Designing a nanobody against Streptomyces alpha-ribazole phosphatase

Target, alpha-ribazole phosphatase from Streptomyces: MTVRLTLVCAPAPAQRPVRFGVDAPLDERALRQTRALAGALPVNATLYAAPSRRCGQTAAALGWEAVVEEAALRDIDMGNWRGRTLAAVAAEDEAGLGIWMKDPDAAPHGGESVAQLYRRVASWLGALPPDAGQVLAVVEQAVARAAVVRALDAPLPSFWRVDVPPLSSVQLSGRAGRWNLRMGTVLAGRLRGHDGEGSASGGGQYL

Starting nanobody, numbered sequentially like the target: QVQLVESGGGLVQPGRSLRLSCAASGYTGTMAYVAWYRQAPGKQRELVASILSGYGADYADSVKGRFTISRDNGKNTVYLQMNSLKPEDTAVYYCNVNLEPYWGQGTQVTVSS

Modelled complex:
């Protein structure tokens, strides 16, 4: 029995600069981009979304109905950094920012450490029924990163080495408690072609 | 061991562009956080631009819309594209990786007519 899980990363918020932990609504450009992707996703799937407004709007723009809101997939809790910009945190809590990147158990903001996020996501993956079949979930980037680290059984600092662009997908297959990351999925849509040749994808702003 | 080498500075007229580079030789970790700082004569060093993986880029108000930070993890290199340069951008520019206490010599940017 096999579970086929596709994690869809929600679009970036429109606001710049990005603020830690802020759940801002998507703008119309993000919604149009999301609607354009709906045909590229598996059908006949169990549908989840993280509880954020952004993930709910993403799921709705994908045309999903009967979506299960899943608390275990919520974004990492950024504690007292919530609402602050990267520049503000770097200026006001430089040591905290440094240790957060180095020590997966650190939670200098008082929210969740990377390790706490990892365990929550790993537990959710482990709780999926072995016969769940196709599963789709809309999540934020941090959850998708944690899921990749778990699927590869990678050292937890690898969290910082996984980049999941907005509106990209992570595809995992699970069997008997073992997960595999699937790469190299052929892109559908436009590009030019797919069918034909010369397909293209967008550039990342997420480094 | 770890050495940061900034380059790409120079003397330019207002309104022109420069692209700075920072090579992080000997660095074997992941560049989760990268930043550019600058220090003008007689002033304290200030954060100009930064990236944190997963959270995008952020900029000082004085450079928003004109400067763009980027990086190439495959080359352990950080970049700063500086457009529409102004005399007040005159400074020595330094990069930083992961907030580690390693600093290079910097690269001088001088903007004058």
């Amino acid at each position: 029995m096999t579970v086929r899980l596709t994690l869809v990363c929600a679009p970036a918020p429109a606001q710049r600069p990005v603020r830690f932990g802020v759940d801002a609504p998507l703008d119309e450009r993000a919604l149009r981009q999301t609607r354009a992707l709906a045909g590229a996703l598996p059908v006949n799937a169990t549908l989840y979304a993280a509880p954020s407004r952004r993930c709910g709007q993403t799921a709705a723009a994908l045309g999903w109905e009967a979506v299960v809101e899943e608390a275990a997939l919520r974004d990492i809790d950024m504690g007292n950094w919530r609402g602050r910009t990267l520049a503000a945190v770097a200026a006001e809590d430089e040591a905290g920012l440094g240790i957060w990147m180095k020590d997966p158990d650190a939670a200098p903001h008082g929210g969740e450490s990377v390790a706490q996020l990892y365990r929550r996501v790993a537990s959710w993956l482990g709780a999926l029924p072995p016969d769940a079949g196709q599963v789709l979930a809309v999540v934020e980037q941090a959850v998708a990163r944690a899921a990749v680290v778990r699927a590869l059984d990678a050292p937890l600092p690898s969290f910082w080495r996984v980049d999941v662009p907005p509106l990209s997908s992570v595809q995992l297959s699970g069997r008997a408690g073992r997960w595999n990351l699937r790469m190299g999925t052929v892109l559908a849509g436009r590009l030019r072609g797919h069918d034909g040749e010369g397909s293209a994808s967008g550039g990342g702003q997420y480094l | 061991q770890v050495q940061l080498v900034e380059s790409g500075g120079g003397l330019v007229q207002p309104g022109r562009s420069l692209r700075l580079s920072c090579a992080a030789s000997g660095y074997t970790g992941t560049m989760a956080y990268v930043a550019w700082y600058r220090q003008a004569p007689g002033k304290q060093r200030e954060l100009v631009a930064s990236i944190l993986s997963g959270y995008g880029a952020d900029y000082a108000d004085s450079v928003k819309g004109r400067f763009t930070i980027s990086r190439d993890n495959g080359k352990n290199t950080v970049y700063l594209q500086m457009n529409s340069l102004k005399p007040e951008d005159t400074a020595v520019y330094y990069c930083n990786v992961n907030l580690e206490p390693y600093w290079g010599q910097g690269t001088q940017v001088t903007v004058s007519s």

All structures and binding effects here are computed predictions that would need testing at the bench.

1. The starting nanobody is the first template, the best design so far on which replacements are made. This design makes L52R and G54S in CDR2. L52 rests against the target's F20, L86, M101 and W160, while G54 only grazes target Q141, R145 and L207. Predicted binding is far worse than that of the template. The variant has no reliable modelled position on the target. Burying a charged arginine among four hydrophobic residues is a plausible cause, although serine may also disturb a backbone that needs glycine's flexibility.

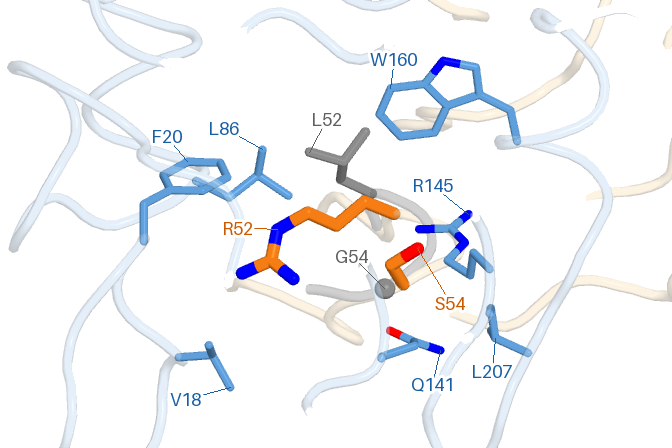
L52R and G54S, overlaid on the template's pose near target F20, L86, Q141, R145 and W160, with old side chains gray, new ones orange and target residues blue. The close-ups each come from a single predicted structure, whose polar contacts are dashed; some don't hold up in repeat predictions, and the text doesn't count them.

2. This design combines T30V in CDR1 with E100D in CDR3. T30 lies against the target's W160 and R161, and E100 forms a salt bridge with target K102. The variant is predicted to engage the target about as strongly as the template does, and the template stays. Valine keeps both of threonine's contacts, and aspartate still reaches K102. The first replacement preserves shape and the second preserves charge, which probably explains why so little changes.

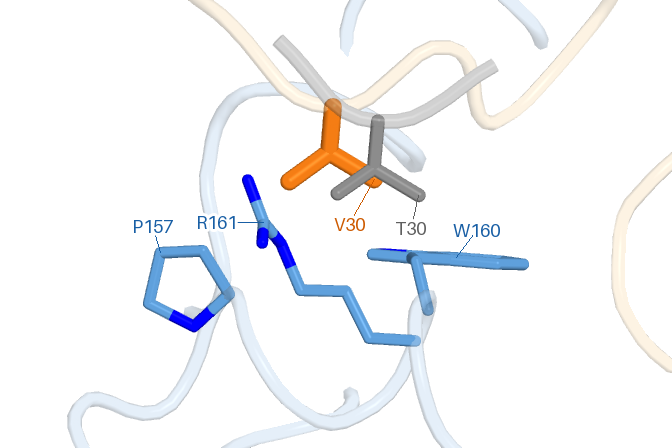
T30V beside target P157, W160 and R161.

3. The replacements are Y33W in CDR1 and G54P in CDR2. Y33 sits against the target's L86, L97 and M101, and G54 lies at the fringe of target Q141, R145 and L207. The expected effect is a large reduction in binding, so neither is kept. No dependable pose emerges from which to read contacts. Tryptophan could crowd the hydrophobic patch, and proline could force the loop out of a conformation that glycine allows.

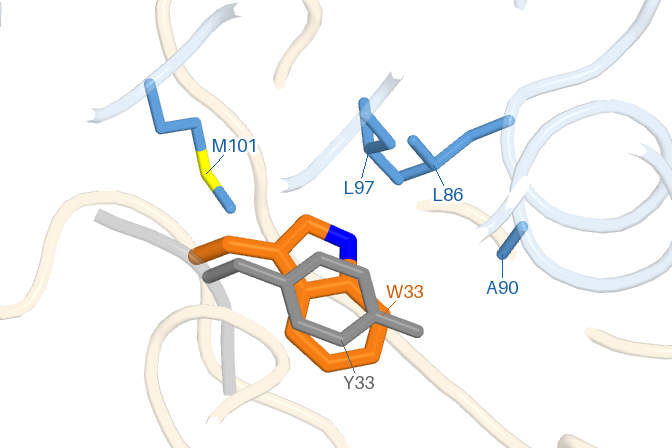
Y33W among target L86, A90, L97 and M101.

4. Here G29D accompanies Y33F, both in CDR1. G29 has no lasting contact with the target, whereas Y33 meets target L86, L97 and M101. Computed binding is on par with that of the template, which remains in place. D29 also stays clear of the target, and F33 keeps the three contacts while adding target A90. The tyrosine hydroxyl seems dispensable, as one might expect on a nonpolar surface.

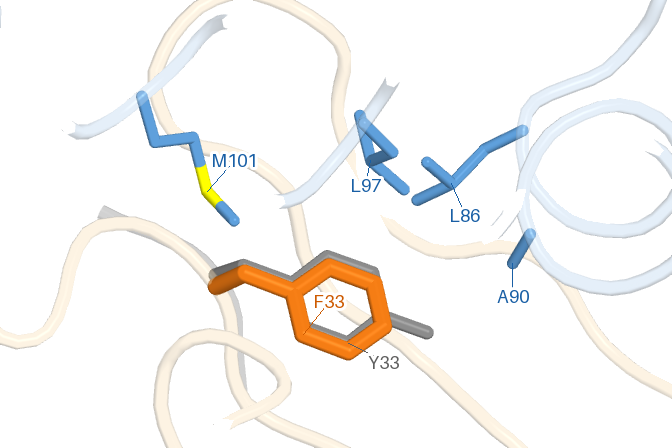
Y33F with target L86, A90, L97 and M101.

5. This design pairs Y55I in CDR2 with L99F in CDR3. Y55 leans on the target's aromatic F20 and W100, and L99 on its E94, L97 and M101. The variant is predicted to engage the target far less strongly than the template and is dropped. Its placement on the target is too uncertain to interpret. Isoleucine may be a poor substitute for a flat ring beside two aromatic partners, but an effect of the bulkier F99 cannot be excluded.

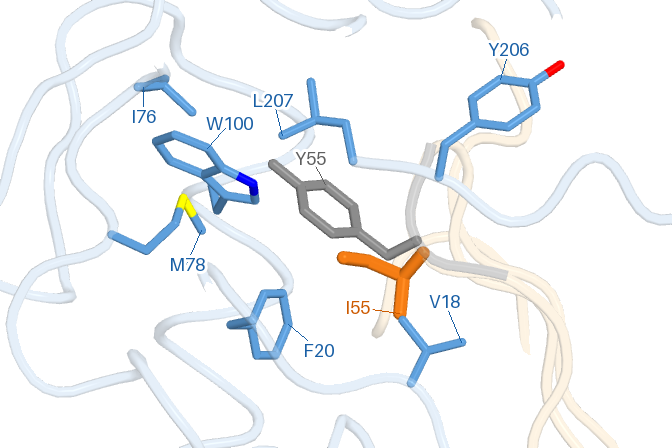
Y55I near target F20, I76, M78 and W100.

6. T30V returns, now with D58N in CDR2. T30 touches target W160 and R161. D58 lies against target P17 and A87 and makes hydrogen bonds to the target's T85 and the backbone of L86 and A87. The pair is predicted to reduce binding greatly, and the template stands. V30 keeps its contacts, but N58 merely touches L86 and A87, with all those hydrogen bonds gone. Target L86 and A87 begin a helix, where exposed backbone NH groups welcome a negative charge. Asparagine is neutral and trades an acceptor oxygen for a donor, so D58N is the likely cause.

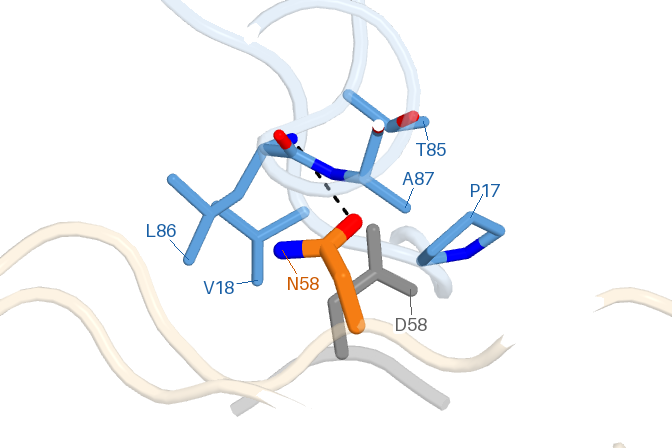
D58N beside target P17, T85, L86 and A87.

7. Two leucines change, through L52M in CDR2 and L99M in CDR3. L52 contacts target F20, L86, M101 and W160, and L99 contacts target E94, L97 and M101. Modelled binding is far worse than that of the template, so both leucines stay. M52 keeps its neighbors and adds L97, while M99 exchanges M101 for G98. The binder's S53 also loses its backbone hydrogen bond to target R145. These shifts hardly explain so large a drop. Flexible methionine may fit less snugly than branched leucine, at either position or both.

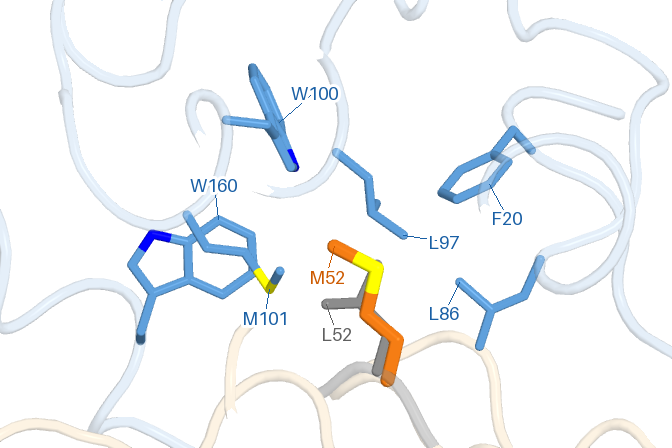
L52M among target F20, L86, L97, M101 and W160.

8. This design makes T30V alone, at the CDR1 position that meets target W160 and R161. The variant is expected to engage the target about as strongly as the template, and it is not adopted. Valine touches the same two residues, suggesting that threonine's hydroxyl contributes little. This strengthens the case that D58N causes the loss in design 6.

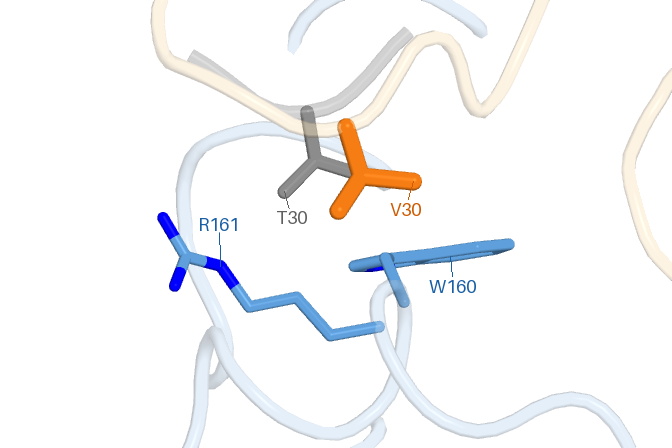
T30V against target W160 and R161.

9. Y33W is the single replacement, changing the CDR1 ring that rests on target L86, L97 and M101. Its predicted effect is to reduce binding, and the template is retained. W33 holds L97 and M101 but loses L86. The binder's framework L47 loses target A87, while its D58 gains contact with target L86. The larger ring probably shifts how the binder sits. The decline is smaller than in design 3, which suggests that G54P adds harm of its own there.

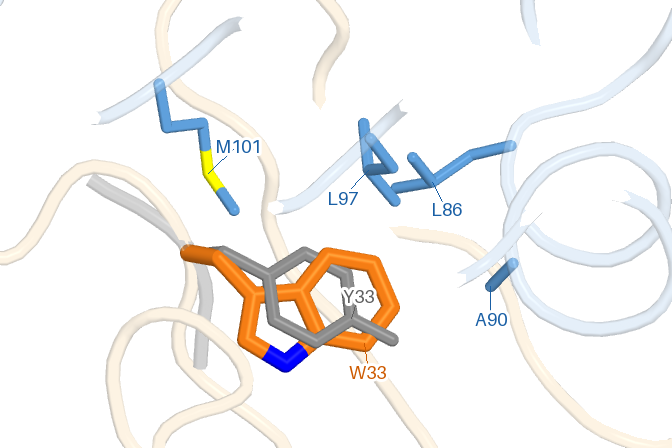
Y33W beside target L86, A90, L97 and M101.

10. This design joins Y55W in CDR2 to E100D in CDR3. Y55 contacts target F20 and W100, and E100 pairs with target K102. Predicted binding is better than that of the template, so this becomes the new template, carrying both replacements. W55 keeps its aromatic partners and also reaches target W160. D100 preserves the salt bridge, though the binder's S53 loses its backbone hydrogen bond to target R145. The broader ring likely supplies the gain by covering more aromatic surface, since E100D appears neutral in design 2, but Y55W is not tested alone.

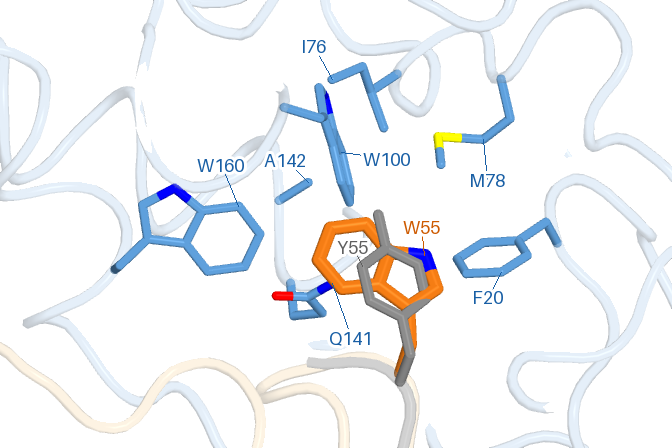
Y55W among target F20, I76, M78, W100 and W160.

11. The replacements are the CDR1 neighbors A32I and Y33F. A32 touches target W160, and Y33 touches target L86, L97 and M101. The variant is computed to engage the target more strongly than the template, and both replacements carry forward. I32 spans target M101 and W160, and F33 adds target A90, while the binder's L52 gives up W160. Isoleucine plausibly fills space that alanine leaves empty. Y33F makes little apparent difference in design 4, which points toward A32I, although the two may work together.

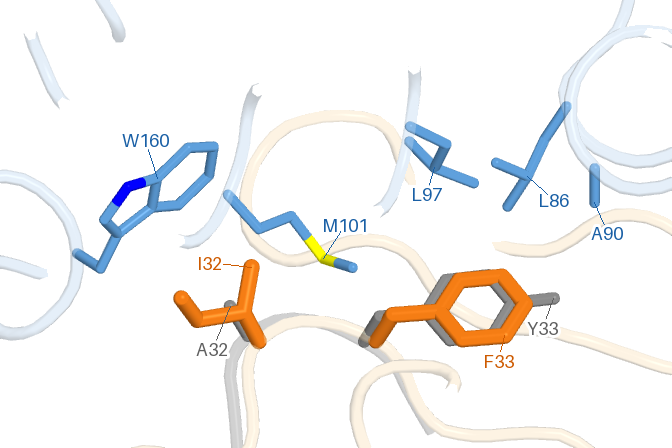
A32I and Y33F with target L86, A90, L97, M101 and W160.

12. This design makes S50A in CDR2 and L99Y in CDR3. S50 touches target L86, and L99 lies along target E94, L97 and M101. Together they do essentially nothing to predicted binding, and the template is unchanged. A50 keeps L86, and Y99 retains leucine's contacts while adding target G98. Position 99 can apparently accommodate a ring, which makes Y55I the stronger suspect in design 5, though the template differs.

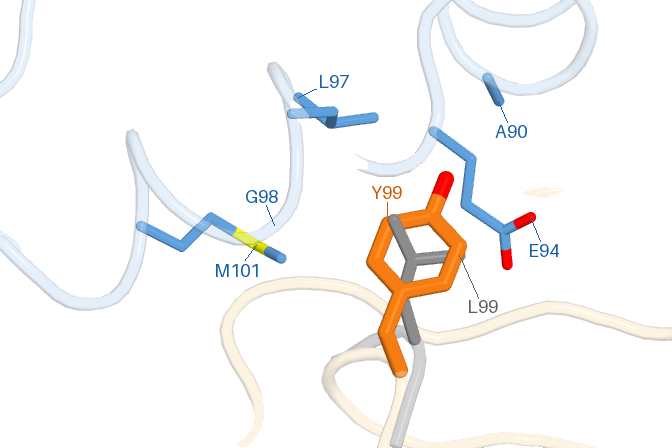
L99Y along target A90, E94, L97, G98 and M101.

13. S50P alone changes the CDR2 serine that touches target L86. Binding is expected to be better than that of the template, and this design takes its place. P50 contacts both L86 and A87 of the target, and the binder's L47 gains target A90. Meanwhile, binder F33 loses target L86, and binder W55 loses a contact with target A142. Proline's nonpolar ring may fit the start of this helix more fully than serine or alanine, and it may also stiffen the binder's backbone.

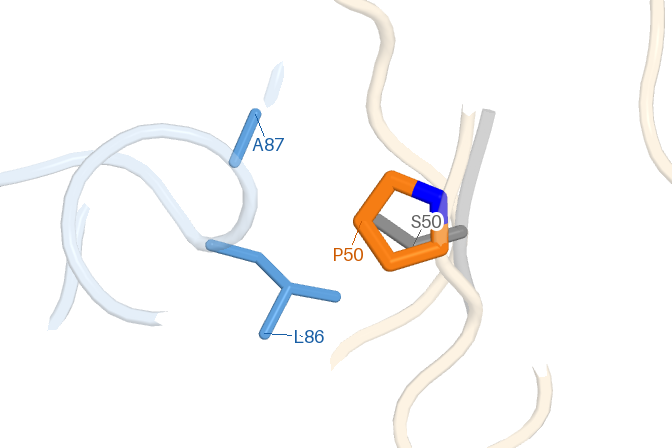
S50P beside target L86 and A87.

14. This design combines T30L and I32W in CDR1. T30 meets target W160 and R161, and I32 meets target M101 and W160. The variant is predicted to engage the target less strongly than the template and is set aside. L30 keeps only R161, W32 keeps only W160, and binder F33 loses target A90. Binder L52 regains target W160, and binder S53 and L99 make backbone hydrogen bonds to target R145 and K102 respectively, evidently without compensating. One or both larger side chains probably disturb the fit around W160.

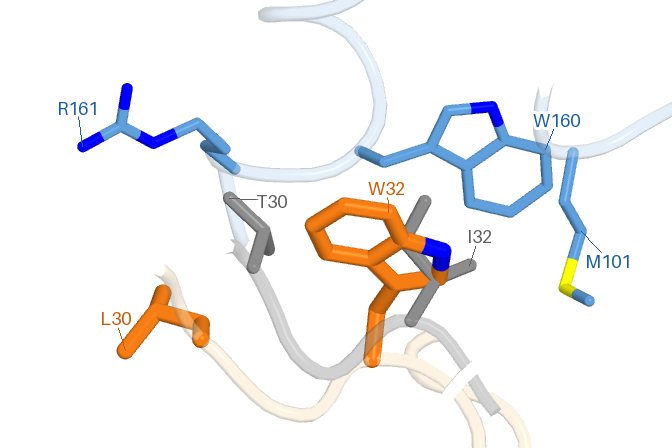
T30L and I32W near target M101, W160 and R161.

15. The replacements are I32F in CDR1 and D100N in CDR3. I32 contacts target M101 and W160, and D100 forms the salt bridge to target K102. The computed effect is to reduce binding, so the template stays. F32 keeps both partners, but neutral N100 makes no persistent contact. Binder T30 loses target W160, binder L52 trades target M101 for W160, and binder S53 regains its backbone hydrogen bond to target R145. Crowding by the ring, loss of the charge or both could be responsible.

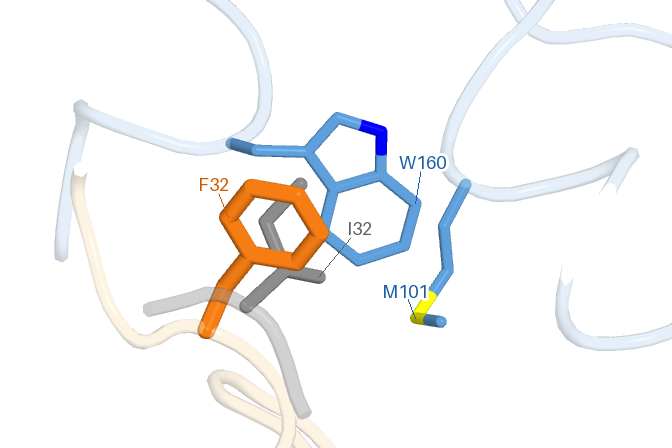
I32F with target M101 and W160.

16. D100E lengthens the CDR3 side chain that pairs with target K102. Predicted binding is on par with that of the template, which keeps its aspartate. E100 forms no stable contact here, and binder L47 loses target A90. The salt bridge therefore seems to contribute little. That makes I32F the likelier cause in design 15, although a nearby negative charge could still help.

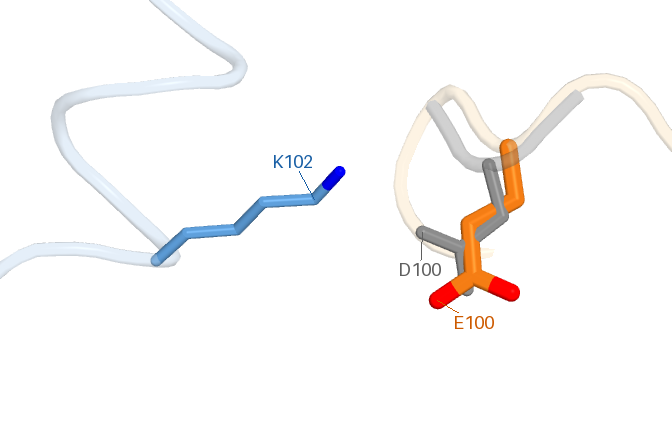
D100E near target K102.

The best design overall is design 13, which carries A32I, Y33F, S50P, Y55W and E100D. It has a confidently modelled interface and is predicted to bind far better than the starting nanobody.

Final sequence: QVQLVESGGGLVQPGRSLRLSCAASGYTGTMIFVAWYRQAPGKQRELVAPILSGWGADYADSVKGRFTISRDNGKNTVYLQMNSLKPEDTAVYYCNVNLDPYWGQGTQVTVSS

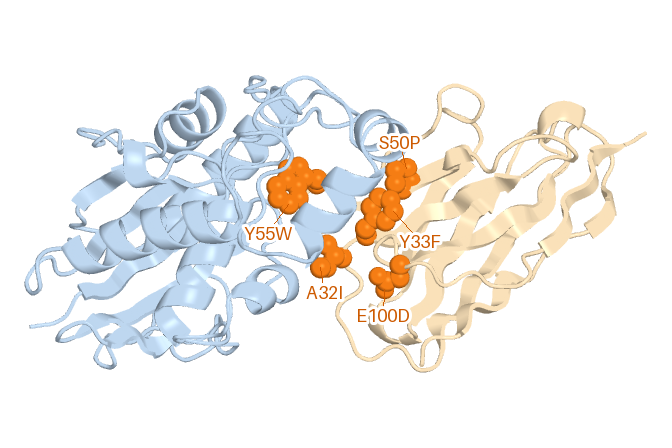
The whole final complex, with the target pale blue, the binder pale orange and side chains that differ from the start shown as orange spheres.

The predictions favor a closely fitted hydrophobic surface on the binder. Tryptophan at 55 covers target F20, W100 and W160, and leucine at 52 meets target F20, L86 and M101. Isoleucine at 32 spans target M101 and W160, while phenylalanine at 33 lies on target A90, L97 and M101. Proline at 50 and framework L47 cover the helix around target A87. Binder position 30 accepts threonine or valine, and 99 appears to accept leucine or tyrosine.

The main polar anchor is binder D58, whose carboxylate bonds to target T85 and the backbone of L86 and A87. In the final model, binder S53 and the backbone of G54 add hydrogen bonds to target R145 and Q141 respectively. Either acidic residue serves at binder position 100, near target K102.

The predictions argue most directly against asparagine at binder position 58 and tryptophan at 33. With less certainty, because the replacements come in pairs, they disfavor arginine at 52, methionines at 52 and 99, loss of glycine at 54, loss of the ring at 55, leucine at 30 and aromatic residues at 32. Added bulk appears to help only where the target has room for it.